The target is the SUKH-3 immunity protein from Pseudomonadota.

Target sequence: MNKLIELASKYGEIKRQEIKLSECLSAITNFGYLVSDGLISFLQEYNGLQGNHSAYKNNDAPSKYFYINPEKAILELYREQVESYEQITQCPLVPIGECDNGYIILMYGDGVIYGVFDECVYKYGQDIESCFDTLINGKEVAEIS

Starting binder sequence: GEKELIEQDQEMRKKIRDALRHPEKYTREEIRAVYEEGERFLESVDRIIDADPENHVARVARKYSLIFLGRMEEKFFN

Backbone model:
């Protein structure tokens, strides 16, 4: 919850839905994704987070919607696509959300948030907090694909 | 089945992606043909969803069909 307060101070409003962690982890496992201790720690803090972020490198454009909810994000792409992205990131990935009004699917991988669209993979930072700073403020993101 | 639908979706994305990246390789009629093929695919996906609204693969195929057809509309038909 302290992380939500930090994020809200930058954007004025960020909300959290109540989502049971056990149901979320079951969905992740049922779709064949790996549950790590790092993922559990991430979801304990951020599962259910939703709000708006700045448009990519354009503060004058309307803000865009994002959310963290693996149960929902898992349904937004094929498992086979994730395997292709994992060849690029060299770590297991789990869909955890969307941003850019649903055009980008957010992935958790080894303490980092990645974003994917079609053939493209983006790395949002070097740790979770820098990743959220990049995402929420619409900062430049590294394409690693 | 499910694997076949994934393959059809990925094939359709590849065709549209090529037209968007290399429009100089296509005539106007060829662009229209690619777009119309995408529309027919979307119609088949919509029929699957009508019969099974919880079909995960069809819902993904629909999402990307709308995105890619929208990009064609913006680039070629505005």
């Amino acid at each position: 919850m302290n992380k939500l307060i930090e994020l809200a101070s930058k954007y004025g409003e960020i909300k959290r839905q109540e989502i049971k962690l056990s149901e979320c982890l079951s969905a992740i496992t049922n779709f064949g994704y790996l549950v790590s201790d790092g993922l559990i720690s991430f979801l304990q803090e951020y599962n259910g987070l939703q709000g708006n972020h700045s448009a990519y490198k354009n503060n004058d454009a309307p803000s865009k919607y994002f959310y963290i909810n693996p149960e929902k994000a898992i349904l937004e792409l094929y498992r086979e696509q994730v395997e292709s992205y994992e060849q690029i990131t060299q770590c297991p990935l789990v869909p955890i959300g969307e941003c850019d009004n649903g055009y980008i699917i957010l992935m958790y991988g080894d303490g980092v948030i990645y974003g994917v669209f079609d053939e493209c993979v983006y790395k949002y930072g070097q740790d979770i907090e820098s990743c959220f700073d990049t995402l929420i403020n619409g900062k430049e993101v590294a394409e690693i694909s | 089945g499910e694997k076949e639908l994934i393959e059809q979706d990925q094939e359709m994305r590849k065709k549209i992606r090529d037209a968007l990246r290399h429009p100089e390789k296509y005539t106007r009629e060829e662009i229209r043909a690619v777009y119309e093929e995408g529309e027919r695919f979307l119609e088949s996906v919509d029929r699957i969803i009508d019969a099974d609204p919880e079909n995960h693969v069809a819902r993904v195929a629909r999402k990307y069909s709308l995105i890619f057809l929208g990009r064609m509309e913006e680039k070629f038909f505005n």

Everything below, structures and outcomes alike, comes from computational models; no experiment has tested any of it.

## Mutant 1: isoleucine 6 to lysine

Ile6 sits on the binder's first helix, where its greasy side chain packs against the target's Tyr78, a loop residue. The mutation puts a long, positively charged side chain in its place.

The complex between the target and the isoleucine 6 to lysine mutant is predicted to bind more tightly than the starting sequence. The mutation is kept, and this mutant becomes the parent sequence.

In the model, Lys6 still packs on the target's Tyr78 and adds a salt bridge to the target's Glu80. That pairing of opposite charges is the likely source of the gain. Elsewhere, the binder's Lys63 now packs on the target's Glu76, while the binder's Tyr64 loses its packing on the target's Phe117.

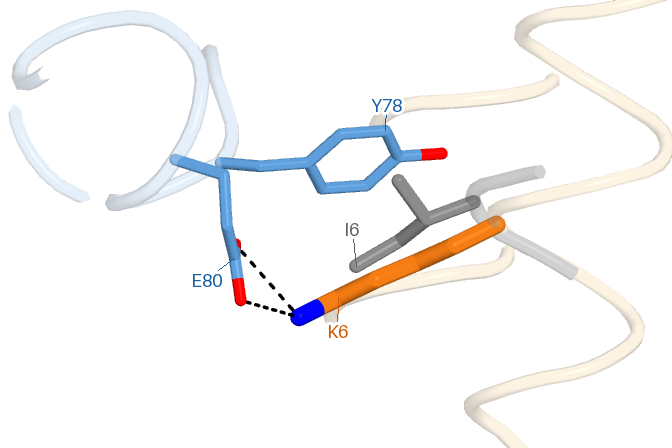
Isoleucine 6 to lysine, with the old side chain in gray, the new one in orange and the target's Tyr78 and Glu80 in blue. Only one of the repeated predictions is pictured each time, with dashes for its possible hydrogen bonds; the text follows the consensus of the predictions, so the two can differ.

## Mutant 2: lysine 6 to isoleucine, aspartate 9 to leucine, arginine 17 to asparagine, valine 57 to glutamate

Four mutations arrive together. On the first helix, Lys6 packs on the target's Tyr78 and pairs with its Glu80; Asp9 hydrogen-bonds to Tyr78 and packs on it; Arg17 forms salt bridges with the target's Asp118 and Glu119. On the third helix, Val57 packs on Tyr78 and reaches it with a backbone hydrogen bond.

All told, the quadruple mutant is predicted to bind the target far more weakly. The parent sequence stays as it was.

The model finds no binding pose it can trust, so there are no new contacts to read. The mutant gives up two positive charges that faced acidic target residues, which probably hurts, but the four effects cannot be separated.

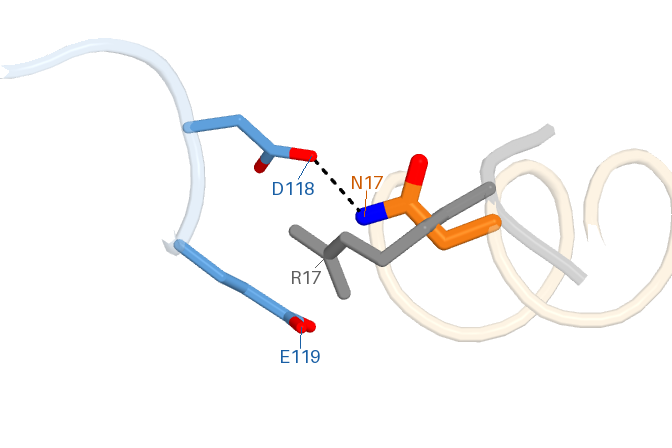
Arginine 17 to asparagine, shown with the target's Asp118 and Glu119.

## Mutant 3: arginine 13 to methionine, arginine 21 to alanine, lysine 63 to asparagine, isoleucine 67 to phenylalanine

On the first helix, Arg13 only grazes the target's Tyr78 and Gln81, while Arg21 forms a salt bridge with its Glu119. On the third helix, Lys63 is busier: it packs on the target's Glu76, forms salt bridges with Glu76 and Glu98, and its side chain hydrogen-bonds to the backbone of Gly102. Ile67 packs on the target's Tyr103 and Phe117.

Set against the parent sequence, this quadruple mutant comes out far worse in predicted binding. None of its mutations is carried forward.

Again the model settles on no dependable pose. Three positive charges disappear, two of them from salt bridges, and that is a plausible cause. Nothing here shows how much the larger ring at position 67 matters.

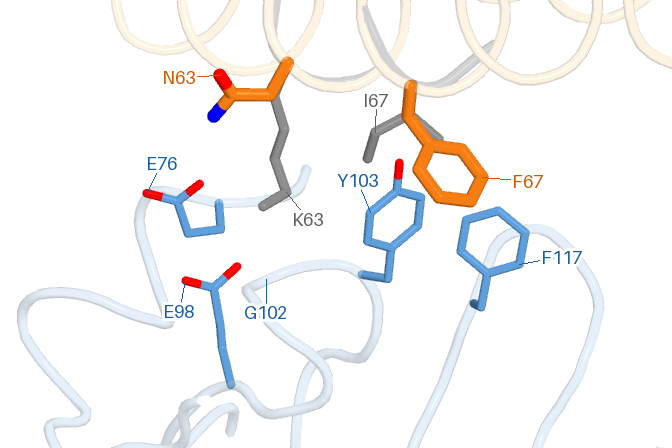
Lysine 63 to asparagine and isoleucine 67 to phenylalanine, laid onto the earlier design's pose, with the target's Glu76, Glu98, Gly102, Tyr103 and Phe117.

## Mutant 4: glutamine 10 to phenylalanine

Gln10, on the first helix, makes only slight contact with the target's Tyr78. The mutation swaps a polar side chain for an aromatic ring.

It seems that glutamine 10 to phenylalanine, when placed in the parent sequence, is favorable to predicted binding. The mutation is kept, and the parent sequence now carries both Lys6 and Phe10.

Phe10 packs on the target's Tyr78 and Gln81. Nearby, the binder's Lys6 now packs on the target's Glu80, and its Arg13 gains a hydrogen bond to Gln81. The improvement probably comes from the larger nonpolar surface that the ring offers to Tyr78.

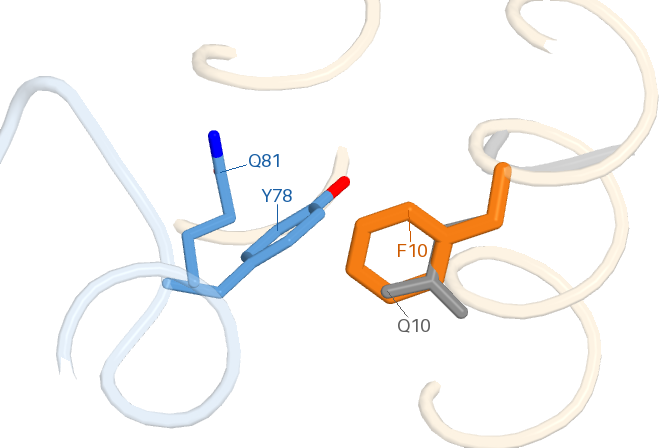
Glutamine 10 to phenylalanine, with the target's Tyr78 and Gln81.

## Mutant 5: aspartate 9 to threonine

Asp9 lies on the first helix, where it both hydrogen-bonds to the target's Tyr78 and packs on it. Threonine is uncharged and has a small side chain.

If aspartate 9 to threonine is engineered into this binder, the target is predicted to find it a much looser partner. The parent sequence keeps Asp9.

Thr9 still packs on the target's Tyr78, but the side chain's hydrogen bond is gone. The binder's Ala61 gains a backbone hydrogen bond to Tyr78, while Arg13 loses its bond to the target's Gln81. A small side chain may offer too little contact to make up for what Asp9 provided.

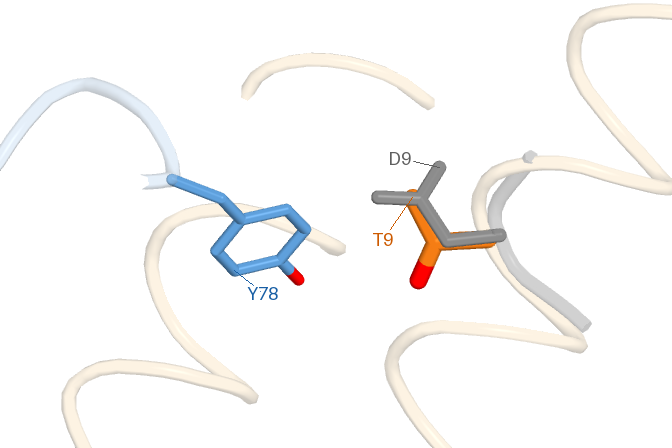
Aspartate 9 to threonine, with the target's Tyr78.

## Mutant 6: alanine 19 to proline, arginine 21 to histidine, lysine 63 to arginine, glutamate 74 to phenylalanine

Ala19 on the first helix and Glu74 on the third have no steady contact with the target. Arg21 forms a salt bridge with the target's Glu119. Lys63 packs on the target's Glu76, forms salt bridges with Glu76 and Glu98, and hydrogen-bonds through its side chain to the backbone of Gly102.

The complex between the target and this quadruple mutant is predicted to bind more tightly than the parent sequence. All four mutations are kept, and this mutant is the new parent.

Arg63 keeps Lys63's contacts and adds packing on the target's Ile105 and a hydrogen bond to the backbone of Glu76. The binder's His56 now packs on the target's Phe31, and Arg59 packs on Leu75 and pairs with Glu76. His21 has no steady contact, so one salt bridge is lost. Arginine's greater size, with its charge retained, may help at position 63, but no single mutation can be credited.

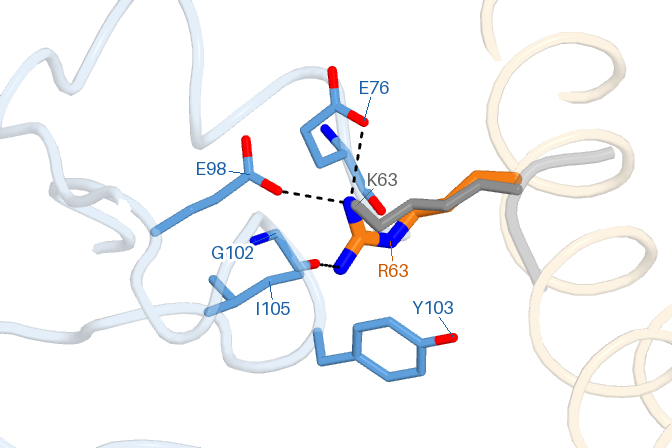
Lysine 63 to arginine, with the target's Glu76, Glu98, Gly102, Tyr103 and Ile105.

## Mutant 7: lysine 6 to glutamate, phenylalanine 10 to histidine, valine 60 to glutamine, arginine 63 to asparagine

Lys6 packs on the target's Tyr78 and Glu80 and pairs with Glu80. Phe10 packs on Tyr78 and Gln81. On the third helix, Val60 packs on the target's Glu76, Leu77 and Tyr78, and Arg63 holds the wide set of contacts just described.

All told, the quadruple mutant is predicted to bind the target far more weakly. The parent sequence is unchanged.

No reliable pose emerges. Glu6 would bring a negative charge toward the target's Glu80, and Asn63 cannot replace arginine's charge; both are likely handicaps, though their shares are unknown.

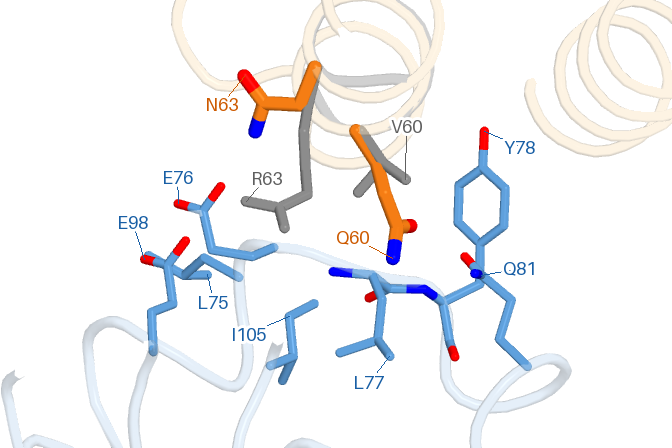
Arginine 63 to asparagine and valine 60 to glutamine, laid onto the earlier design's pose, with the target's Leu75, Glu76, Leu77, Tyr78, Gln81, Glu98 and Ile105.

## Mutant 8: tyrosine 64 to phenylalanine

In the parent sequence, Tyr64 on the third helix packs on the target's Leu77 and Gln81 and hydrogen-bonds to Gln81. The mutation removes only the hydroxyl group.

Set against the parent sequence, this mutant comes out about equal in predicted binding. The parent sequence stays, with Tyr64 in place.

Phe64 keeps the packing and loses the hydrogen bond. Some contacts made by the binder's His56 and Arg63 also drop out. The retained ring is probably what matters most here, although the contacts don't show why the other losses cost so little.

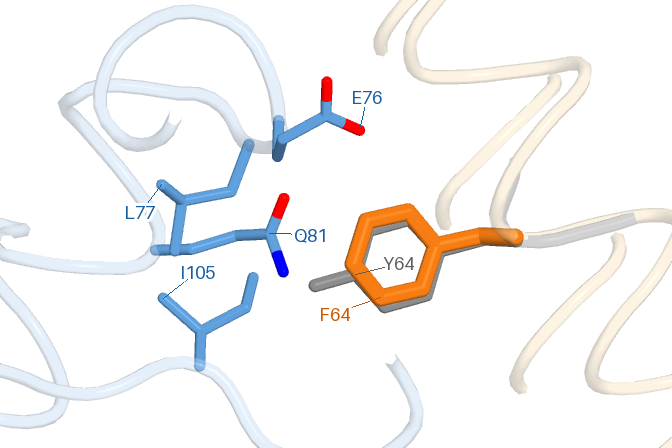
Tyrosine 64 to phenylalanine, with the target's Glu76, Leu77, Gln81 and Ile105.

## Mutant 9: phenylalanine 68 to glutamate

Phe68, on the third helix, packs on the target's Asp118. The mutation trades an aromatic ring for a negatively charged side chain.

It seems that phenylalanine 68 to glutamate, when placed in the parent sequence, is strongly unfavorable to predicted binding. Phe68 remains.

Glu68 makes no steady contact with the target. The binder's Asp9 also loses its hold on the target's Tyr78, despite a few new contacts elsewhere. Repulsion between Glu68 and the target's Asp118, both negative, is a likely contributor.

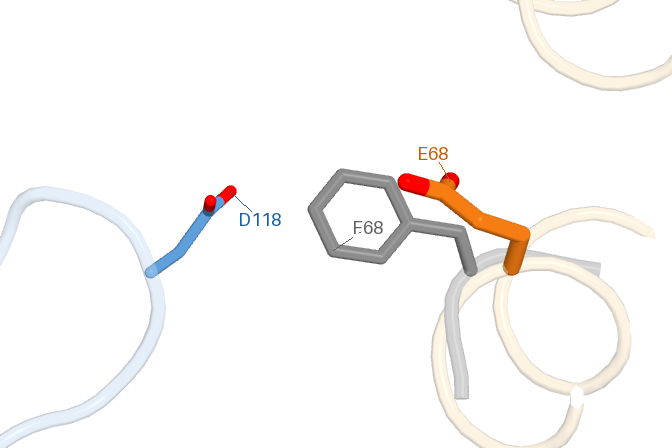
Phenylalanine 68 to glutamate, with the target's Asp118.

## Mutant 10: alanine 61 to valine

Ala61, on the third helix, makes only light contact with the target's Tyr78. Valine is also nonpolar, but bulkier.

If alanine 61 to valine is engineered into this binder, the target is predicted to find it a much looser partner. The parent sequence keeps Ala61.

Val61 touches the target's Tyr78 as lightly as alanine did. The losses are around it: Asp9's packing on Tyr78, Val57's backbone hydrogen bond to Tyr78, and Arg13's hydrogen bond to Gln81. The extra bulk may disturb a close fit.

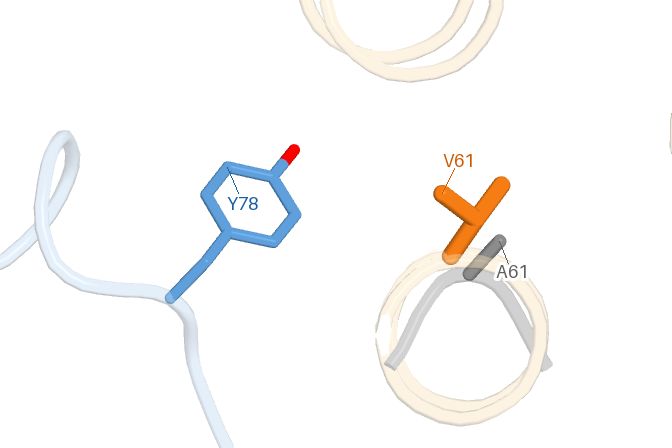
Alanine 61 to valine, with the target's Tyr78.

## Mutant 11: lysine 6 to arginine, arginine 17 to methionine, arginine 59 to methionine, phenylalanine 68 to tyrosine

Lys6 packs on the target's Tyr78 and pairs with its Glu80. Arg17 pairs with the target's Asp118 and Glu119, Arg59 packs on Leu75 and pairs with Glu76, and Phe68 packs on Asp118.

The complex between the target and this quadruple mutant is predicted to bind far less tightly than the parent sequence, which is retained.

The model gives no trustworthy pose. Two changes are mild, since arginine keeps lysine's charge and tyrosine keeps the ring. Losing the charges of Arg17 and Arg59 is the likelier problem, but this remains untested on its own.

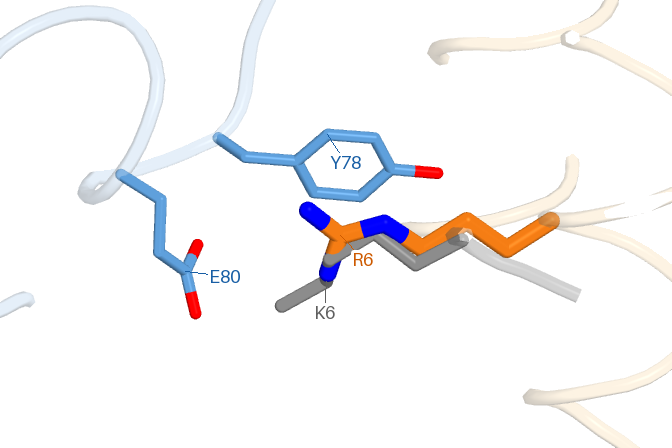
Lysine 6 to arginine, with the target's Tyr78 and Glu80.

## Mutant 12: lysine 6 to threonine, phenylalanine 10 to tryptophan, arginine 13 to glutamine, arginine 59 to leucine

Lys6 pairs with the target's Glu80, Phe10 packs on Tyr78 and Gln81, Arg13 hydrogen-bonds to Gln81, and Arg59 packs on Leu75 and pairs with Glu76.

All told, the quadruple mutant is predicted to bind the target far more weakly. Nothing is carried forward.

With no confident placement, the new side chains cannot be assigned contacts. Three positive charges are lost near an acidic part of the target, a probable cause. Whether tryptophan alone would suit position 10 stays open.

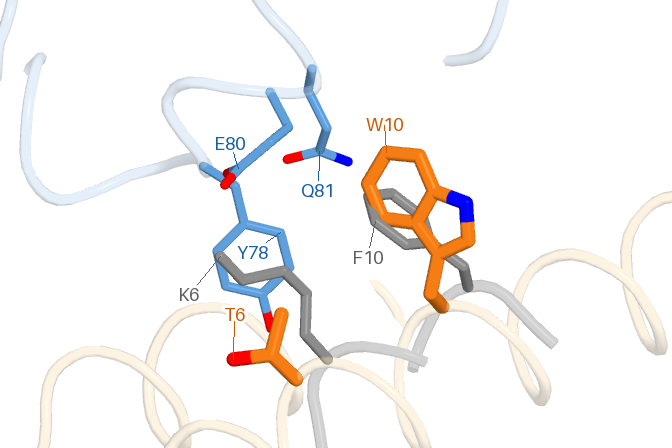
Phenylalanine 10 to tryptophan and lysine 6 to threonine, with the target's Tyr78, Glu80 and Gln81.

## Mutant 13: isoleucine 67 to alanine

Ile67, on the third helix, packs on the target's Tyr103 and Phe117, two aromatic strand residues. Alanine shortens the side chain but keeps it nonpolar.

Set against the parent sequence, this mutant comes out plainly worse in predicted binding. Ile67 stays.

Ala67 has no steady contact with the target. The binder's Arg63 loses a hydrogen bond to the backbone of Glu76, and its Arg71 loses a salt bridge with Asp118. The likely reason is that alanine is too small to fill isoleucine's place.

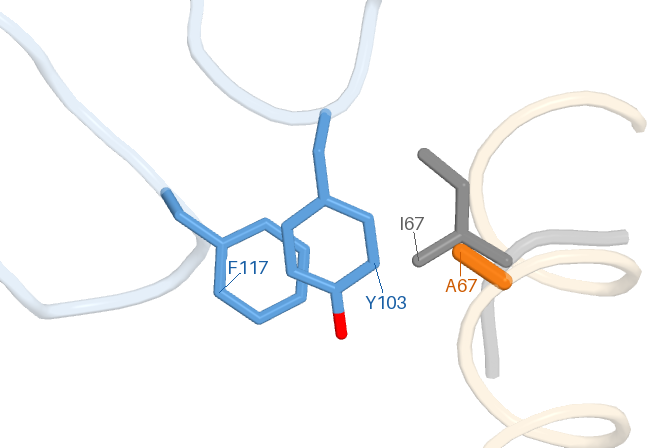
Isoleucine 67 to alanine, with the target's Tyr103 and Phe117.

## Mutant 14: aspartate 9 to tryptophan, arginine 17 to asparagine, tyrosine 64 to alanine, isoleucine 67 to methionine

Asp9 hydrogen-bonds to and packs on the target's Tyr78. Arg17 pairs with Asp118 and Glu119, Tyr64 packs on Leu77 and Gln81, and Ile67 packs on Tyr103 and Phe117.

It seems that this set of mutations, when placed in the parent sequence, is strongly unfavorable to predicted binding. The parent sequence stands.

No dependable pose is found. The mutant loses Arg17's charge and Tyr64's ring together, which may explain much of the damage, but the contributions cannot be divided.

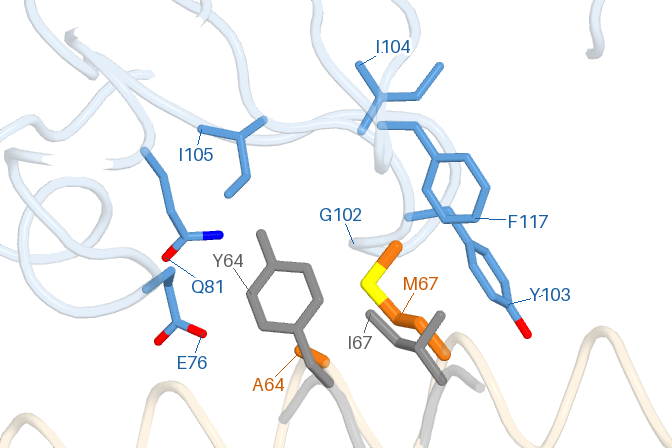
Isoleucine 67 to methionine and tyrosine 64 to alanine, with the target's Glu76, Gln81, Gly102, Tyr103, Ile104, Ile105 and Phe117.

## Mutant 15: phenylalanine 10 to methionine, valine 57 to tryptophan, tyrosine 64 to lysine, phenylalanine 68 to lysine

Phe10 packs on the target's Tyr78 and Gln81. Val57 packs on Tyr78 and reaches it with a backbone hydrogen bond. Tyr64 packs on Leu77 and Gln81, and Phe68 packs on Asp118.

If these four mutations are engineered into this binder, the target is predicted to find it a much looser partner. The parent sequence is unchanged.

Here the model does give contacts, in a shifted pose. Met10 and Trp57 still pack on the target's Tyr78, Lys64 pairs with Glu98, and Lys68 pairs with Asp118. These contacts alone don't explain so large a loss. New salt bridges evidently don't guarantee a better prediction when aromatic side chains are given up and the pose moves.

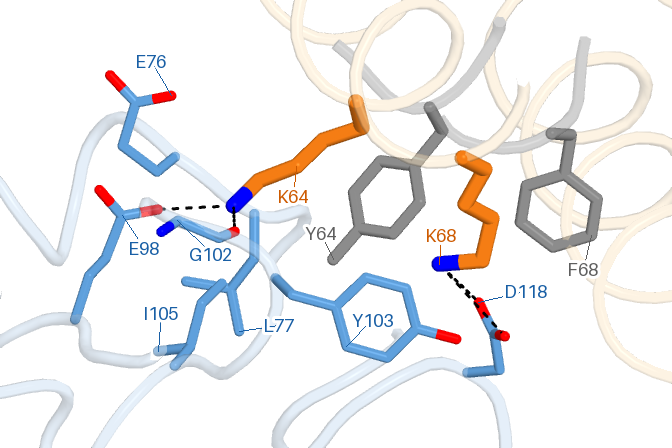
Tyrosine 64 to lysine and phenylalanine 68 to lysine, with the target's Glu76, Leu77, Glu98, Gly102, Tyr103, Ile105 and Asp118.

## Mutant 16: aspartate 9 to phenylalanine

Asp9 again hydrogen-bonds to the target's Tyr78 and packs on it. This time a large aromatic ring replaces the acid.

The complex between the target and the aspartate 9 to phenylalanine mutant is predicted to bind about as tightly as the parent sequence, which is kept.

Phe9 packs on the target's Tyr78 without Asp9's hydrogen bond. Ala61 gains a backbone hydrogen bond to Tyr78, and His21 gains one to Glu119, while Arg13 loses its bond to Gln81. The ring's broad nonpolar surface may compensate for the lost polar contact, as threonine's small side chain did not.

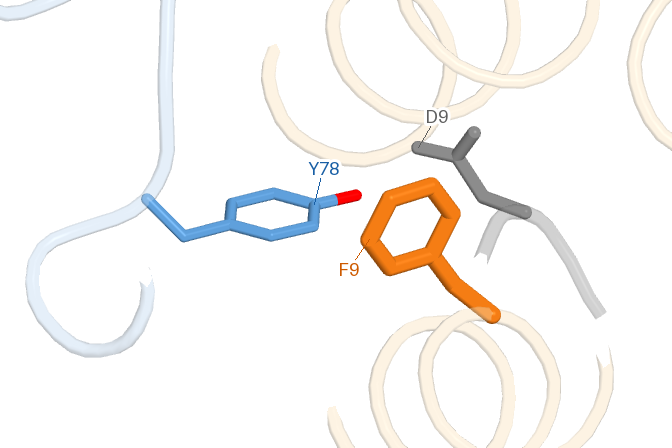
Aspartate 9 to phenylalanine, with the target's Tyr78.

## The overall best

The best design is mutant 6, which carries Lys6, Phe10, Pro19, His21, Arg63 and Phe74. It is predicted to bind far more strongly than the starting sequence.

Final binder sequence: GEKELKEQDFEMRKKIRDPLHHPEKYTREEIRAVYEEGERFLESVDRIIDADPENHVARVARRYSLIFLGRMEFKFFN

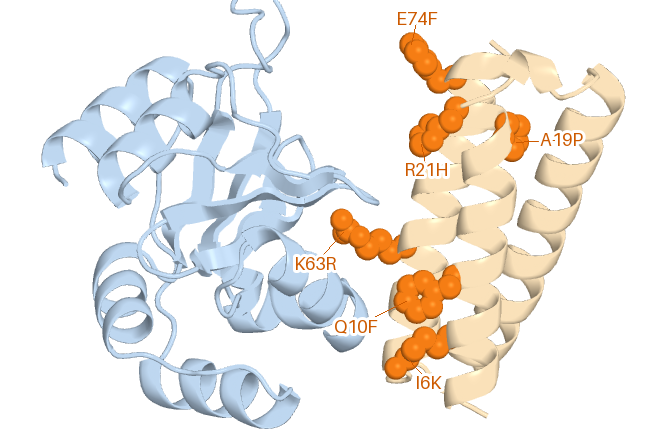
The whole final complex, with the target in pale blue, the binder in pale orange and the side chains that differ from the start as orange spheres.

## What this target wants from a binder

The predictions favor positive charge facing the target's acidic residues. Lysine at binder position 6, near Glu80, is the clearest case, because it was tested alone. Position 63 appears to suit a long, positive side chain near Glu76 and Glu98. Arg17 and Arg59 also make salt bridges, but their replacements were tried only in groups, so their individual worth is uncertain. Not every such bridge is essential: the best design gives up the one at position 21.

Around the target's Tyr78, the predictions favor phenylalanine over glutamine at position 10. Position 9 accepts aspartate or phenylalanine, but not threonine. Position 61 should stay small, since even valine is costly. Val57 and Val60 supply nonpolar packing here, though no single mutation tests them.

Farther along the third helix, position 64 works with either tyrosine or phenylalanine, position 67 needs more bulk than alanine, and position 68 favors phenylalanine over glutamate. Above all, the predictions advise against placing negative charge beside the target's acids, and against trading away several established contacts at once.